User: Which surface of the target does this minibinder cover? The target is the photosystem II reaction center Psb28 protein from Cyanophora paradoxa, and the binder has 65 residues.

Target sequence: MAKIQFIQGVDEEAIPDVKLSRSQDGANGIAKFYFDKPTVFDVYQGEITGLYLIDEEGELSTRTVYAKFINGKPQSIEASYIMNNREEWERFIRFMERYAKQNDLSFTKAKN

Starting binder: EKRIYIFKADLPGGRYILYIVIFDPEKNKWILIMIYFDGDDAYVNIYELDPDQFDPKNGKIYVKL

Here is the predicted structure of the unmutated complex.
């Protein structure tokens, strides 16, 4: 079961836009997540500790999480997940494939 | 120019968030204080914002959580 959380134990219901980038030598990659009107703000108690990507292989996480507010109203969350080698890239891709299949999405890498 | 800005976001169930943005001249940065109110409880988070993370003209805040 593939799921995304901002607060551990609380599933995020908004489906993110994900942009994948990889260096020419394949040594580095970054996935940038964009959540429009994420539902975590409906249960917000002042603690968002990161972005957690959870499936049957375990948990991937990042603390690079930014929120945007306009006049105090939450608009979006952006997060960056960095991959430092081929193994991390392939592990992330397996998560994204599971998440996309579970959610009946044509969601793929490099989607903008 | 103004050194303090206050915003309020109402939430369901009578909950709300206050956003207090204060310029700190010693650090040359904005300080964001987010206070979440839920009945008798209040939860506070404090952030430092670089100059490009707060636009007082439109109340835009871009903050690393």
């Amino acid at each position: 079961m593939a799921k995304i959380q901002f607060i551990q134990g609380v599933d995020e219901e908004a489906i993110p836009d994900v942009k994948l980038s990889r260096s020419q030598d394949g040594a580095n990659g970054i996935a940038k997540f964009y959540f429009d009107k994420p539902t975590v703000f409906d249960v917000y108690q002042g603690e968002i500790t990161g972005l957690y990507l959870i499936d049957e292989e375990g948990e991937l996480s990042t603390r690079t999480v930014y929120a945007k507010f306009i006049n105090g109203k939450p608009q979006s969350i952006e997060a960056s997940y960095i991959m430092n080698n081929r193994e991390e890239w392939e592990r992330f891709i397996r998560f994204m494939e599971r998440y996309a299949k579970q959610n009946d999405l044509s969601f793929t890498k490099a989607k903008n | 120019e103004k050194r303090i800005y206050i915003f309020k976001a109402d939430l369901p169930g009578g909950r709300y968030i206050l956003y207090i943005v204060i310029f700190d001249p010693e650090k040359n940065k904005w300080i964001l204080i987010m206070i979440y109110f839920d009945g008798d409880d209040a939860y506070v988070n404090i952030y430092e914002l670089d100059p490009d993370q707060f636009d007082p003209k439109n109340g835009k805040i871009y903050v690393k959580l």

Expert: The site of interest is a stretch of Psb28's beta strands, together with a neighbouring short helix and loop. All structures here are computed, and whether a replacement raises or lowers binding is likewise a prediction that no experiment has checked. The starting design, our current lead, has no reliable placement on the target.

User: The first candidate is K60I, in the binder's fifth strand. What does it do?

Expert: With the start unplaced, the lysine has no known partners. The candidate is predicted to bind slightly more weakly, so the lead stays. Its position is also uncertain, leaving no contacts to explain the difference.

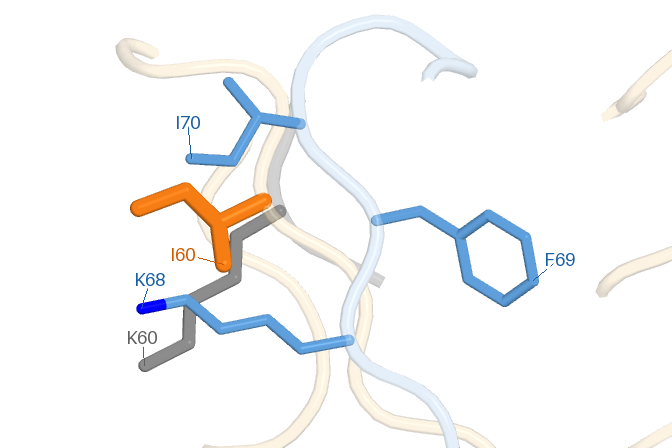
Binder replacement K60I is shown with target K68, F69 and I70, with the old side chain gray, the new one orange and target residues blue. Here and below, any dashes link polar atoms that lie close in one sampled model; the description keeps to bonds found in a majority of the models.

User: What about R15V, in the second strand?

Expert: The arginine's contacts are unknown too. Computed binding goes down, and R15 stays. Valine generally suits strands, but this candidate still finds no dependable position.

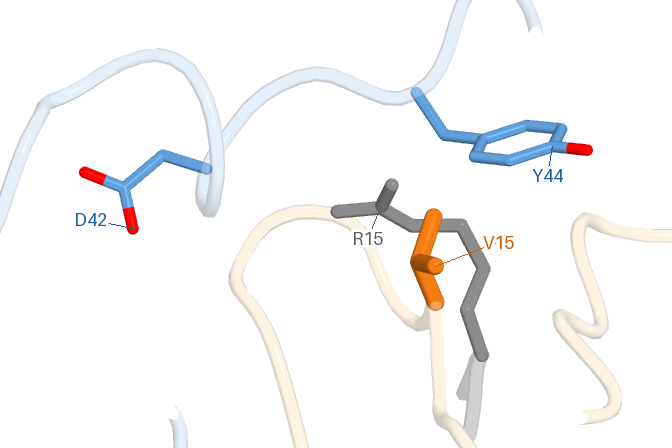
Binder replacement R15V is shown with target D42 and Y44.

User: And L65I, at the binder's C-terminus?

Expert: What the leucine touches in the start cannot be said. The result is a predicted loss. Isoleucine branches closer to the backbone, but without a trustworthy complex the cause remains open.

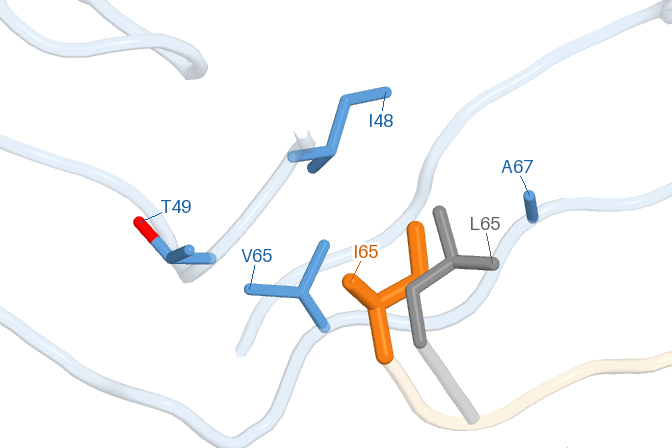
Binder replacement L65I is shown with target I48, T49, V65 and A67.

User: How does V63F, in the fifth strand, fare?

Expert: The valine has no assignable partners here. The candidate is predicted to bind more weakly and is set aside. Its placement is too doubtful to tell whether the larger ring crowds anything.

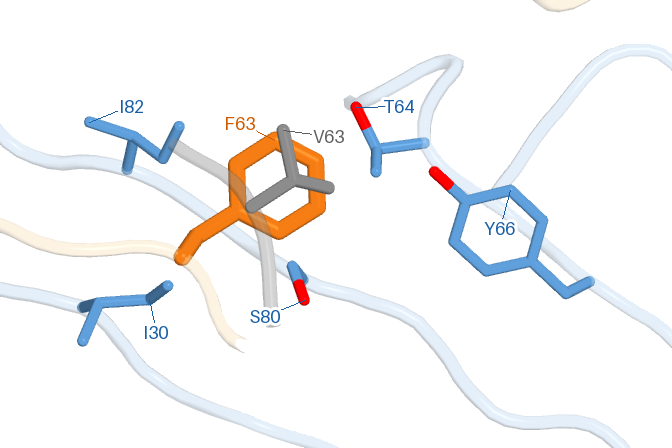
Binder replacement V63F is shown with target I30, T64, Y66, S80 and I82, with the old binder superimposed on the new pose.

User: What does K60V do?

Expert: It replaces the same unplaced lysine with a smaller branched residue. Computed binding is essentially unchanged, and the start remains the lead. Removing this charge does not settle the binder on the target.

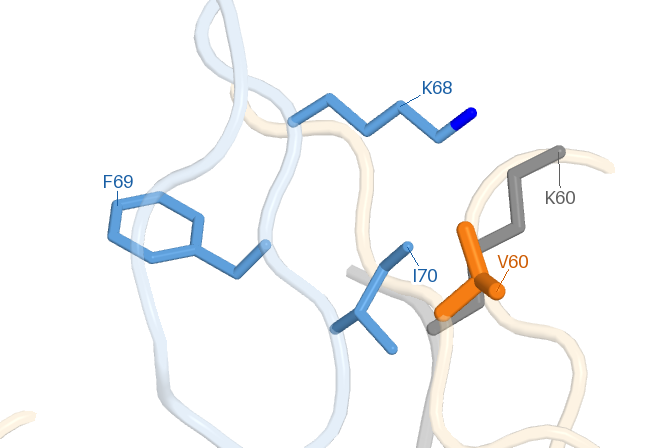
Binder replacement K60V is shown with target K68, F69 and I70.

User: And M34Y, in the third strand?

Expert: The methionine's partners are likewise undefined. Computed binding falls, so M34 is kept. A flexible side chain becomes a rigid ring, but no reliable contacts show why that matters.

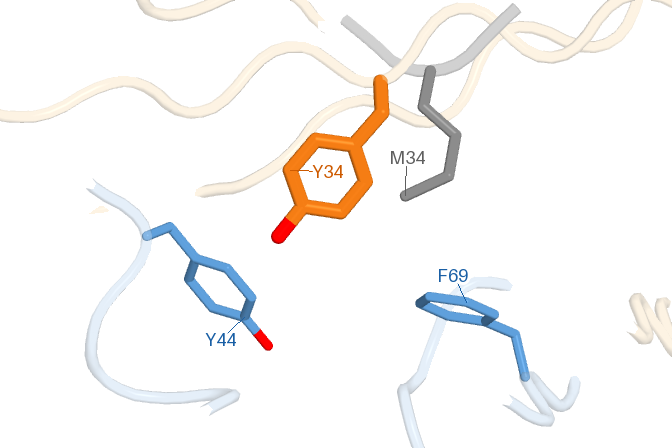
Binder replacement M34Y is shown with target Y44 and F69.

User: What about Y19L, in the second strand?

Expert: The tyrosine has no established contacts. This candidate is predicted to bind far more tightly and becomes the current lead. The binder now takes a definite position, with its L19 resting against target F69 and G72. A phenyl ring beside a glycine offers a shallow, largely nonpolar patch. Leucine probably fits it, whereas the longer tyrosine may hold the surfaces apart or bury its hydroxyl without a partner.

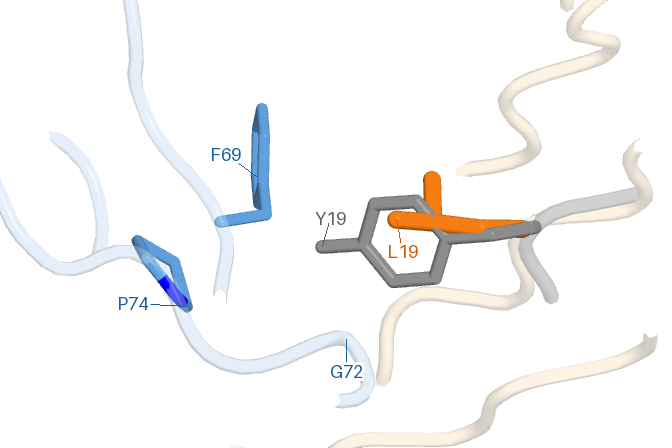
Binder replacement Y19L is shown with target F69, G72 and P74.

User: On that lead, what does N45V do in the fourth strand?

Expert: The asparagine lies against target E47. The modelled interface deteriorates, and N45 stays. Valine still touches E47, binder Y43 gains contact with target Y44, and binder K60 is no longer near the like charge of target K68. Those shifts look harmless, so they do not explain the loss. The position may prefer a small polar group.

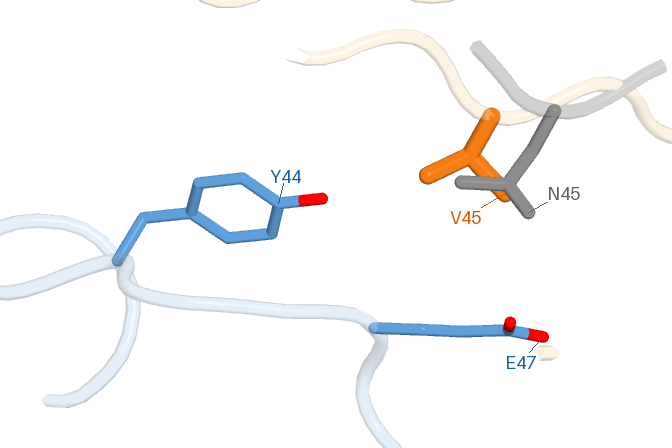
Binder replacement N45V is shown with target Y44 and E47.

User: And N45H?

Expert: Again the starting point is asparagine against target E47, and again computed binding goes down. Histidine keeps that contact. Binder R15 now touches target V43 and hydrogen-bonds to the backbone of target Y44, and binder Y62 meets target E78, but binder I61 comes away from target F69. Since both valine and histidine lose, polarity alone seems insufficient, and asparagine's size and shape may matter.

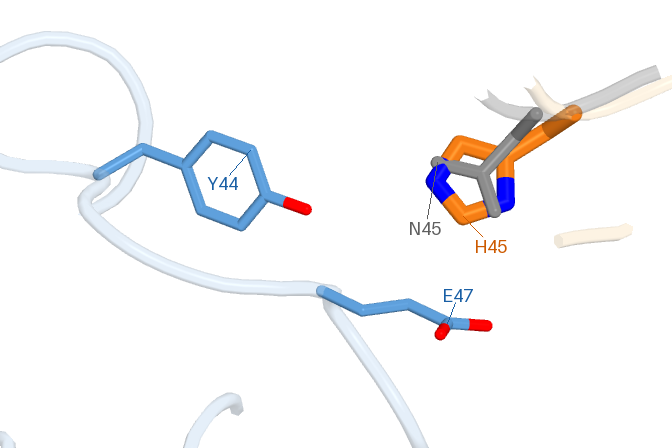
Binder replacement N45H is shown with target Y44 and E47.

User: How does A9Y, in the first strand, fare?

Expert: The alanine touches target G72 and K73. There is a large predicted gain, and Y9 joins L19 in the current lead. The tyrosine lies against target K73 and P74. Elsewhere, binder I17 reaches target Y44, and binder Y36 reaches target Q45 and G46. Aromatic rings sit well on proline and on the hydrocarbon part of lysine, so the ring probably fills space that alanine leaves empty and helps seat the rest of the sheet.

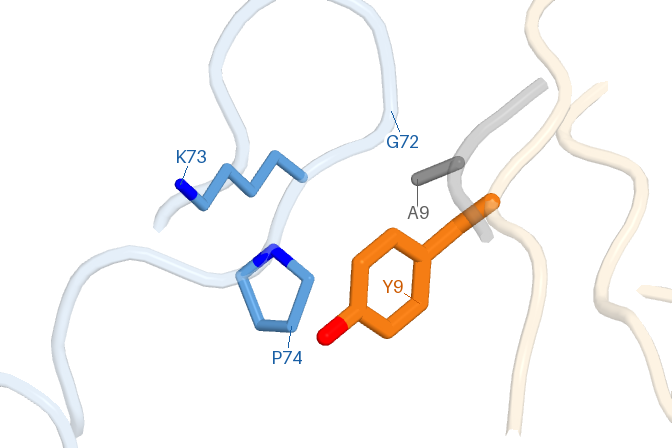
Binder replacement A9Y is shown with target G72, K73 and P74.

User: What about N58S, in the loop before the fifth strand?

Expert: The asparagine only grazes target I70 and N71. Predicted binding holds level, so the lead is unchanged. Serine is just as peripheral, which probably explains the indifference, although binder Y62 adds a contact with target K68.

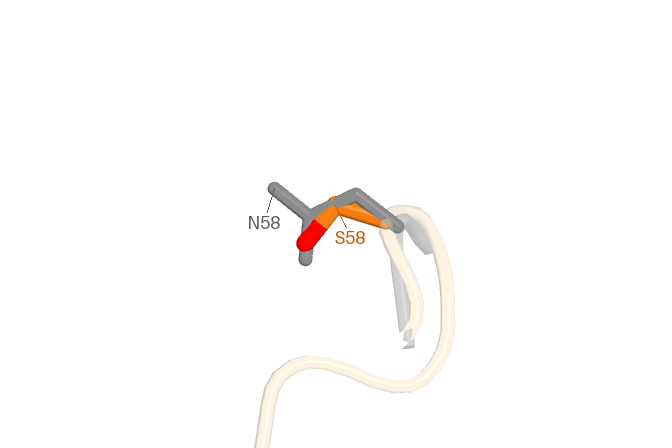
Binder replacement N58S is shown, with no target residue near enough to draw.

User: What does K60I do on the current lead?

Expert: Here the lysine lies against target K68 and I70, with its positive charge close to that of K68. Computed binding stays about the same, and K60 is retained. Isoleucine removes the charge pairing and touches only K68. Binder Y36 and N45 lose their hydrogen bonds to the target backbone, and Y36 leaves target G46. In exchange, N45 hydrogen-bonds to target Y44 and touches target E47, while binder Y43 meets target Q45. These shifts may cancel. With the earlier candidates at this position, the result suggests that the charge costs little.

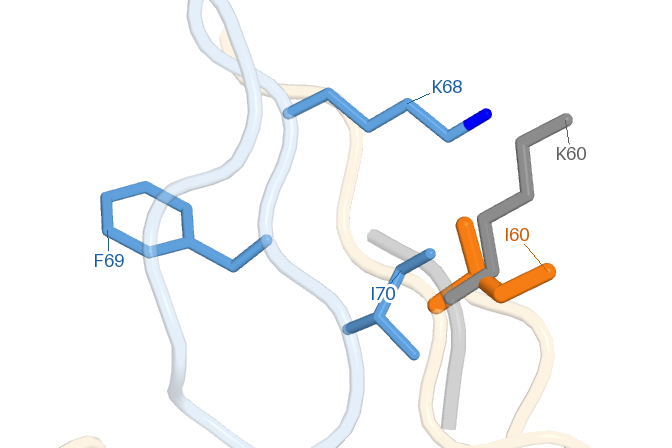
Binder replacement K60I is shown with target K68, F69 and I70.

User: And K8R, in the first strand?

Expert: The lysine makes only glancing contact with target N71. There is no appreciable predicted change, and the lead stands. Arginine keeps both the charge and the marginal contact, so the target probably sees little difference.

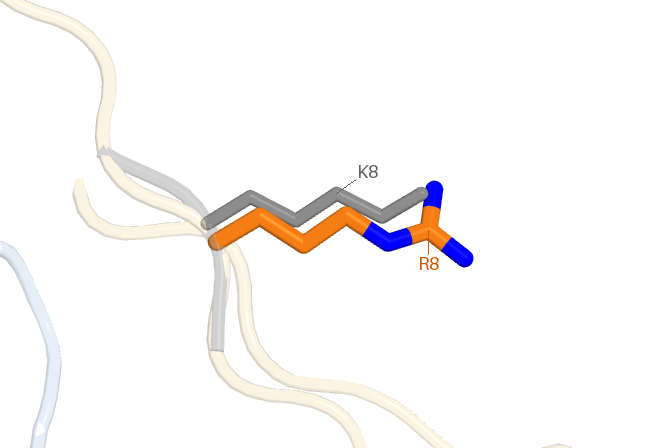
Binder replacement K8R is shown, with no target residue within drawing range.

User: How does L65F fare?

Expert: The terminal leucine nestles against target I48 and A67, and its backbone hydrogen-bonds to that of target V65. The candidate is predicted to bind more weakly, so L65 stays. Phenylalanine keeps those contacts and adds target F41. Binder I17 and M34 also reach F41, and binder Y36 meets target V43. However, Y36 loses its contact with target G46 and its hydrogen bond to the backbone of target Y44, and binder Y62 loses its bond to target E78. The ring may shift the binder at the expense of these polar interactions. Given the earlier loss with isoleucine, leucine's particular shape seems preferred.

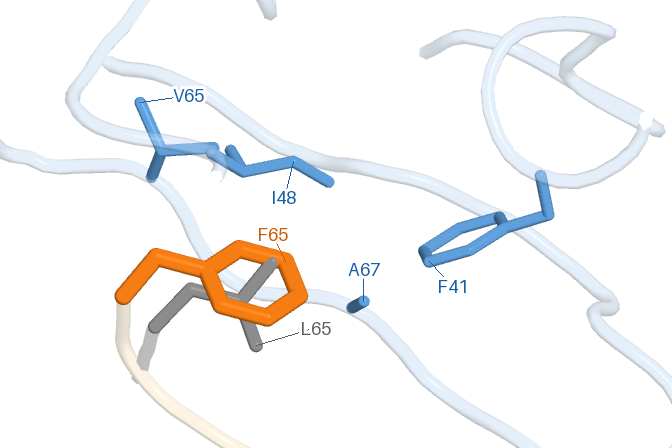
Binder replacement L65F is shown with target F41, I48, V65 and A67.

User: What about G59H, just before the fifth strand?

Expert: The glycine shares a backbone hydrogen bond with target N71. The modelled interface improves slightly, making this the current lead. Histidine preserves that bond, forms another with N71 and rests against it. A polar ring suits an asparagine neighbour, and the added contact probably accounts for the small gain.

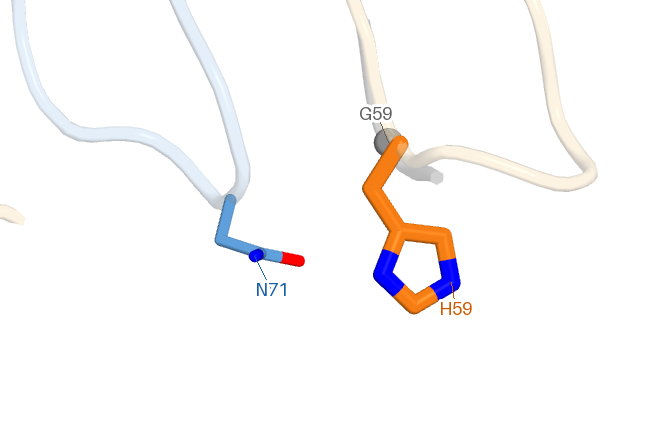
Binder replacement G59H is shown with target N71.

User: Which design comes out best overall?

Expert: The one carrying Y19L, A9Y and G59H. It is predicted to bind far more tightly than the start, and its interface is modelled with confidence.

Final binder: EKRIYIFKYDLPGGRYILLIVIFDPEKNKWILIMIYFDGDDAYVNIYELDPDQFDPKNHKIYVKL

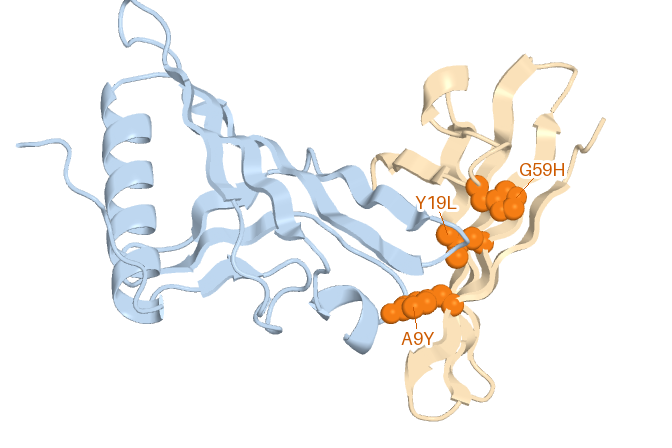
The final complex is shown with the target pale blue, the binder pale orange and the side chains that differ from the start as orange spheres.

User: So what does this target want from a binder?

Expert: The predictions favor a strand that pairs with the target's own: binder H59, I61, V63 and L65 form backbone hydrogen bonds with target N71, F69, A67 and V65, respectively. They also favor medium-sized nonpolar side chains around target F69, supplied by binder L19, M34, I61 and V63, with binder L65 covering target I48 and A67.

Aromatic and polar groups surround that core. Binder Y9 lies on target K73 and P74 and, in the final model, hydrogen-bonds to target D42. Binder F7 and H59 meet target N71, binder Y36 and N45 bond to the backbone of target Y44 and G46, and binder Y62 touches target Y66 and bonds to target E78.

The strongest predicted preferences are for leucine at binder position 19 and tyrosine at 9, with a slight one for histidine at 59. The replacements tried at 8, 58 and 60 offer no benefit. The predictions argue against tyrosine at 19, valine or histidine at 45, and phenylalanine at 65. They also disfavor R15V, M34Y, V63F and L65I, though only in a binder that lacks a settled position.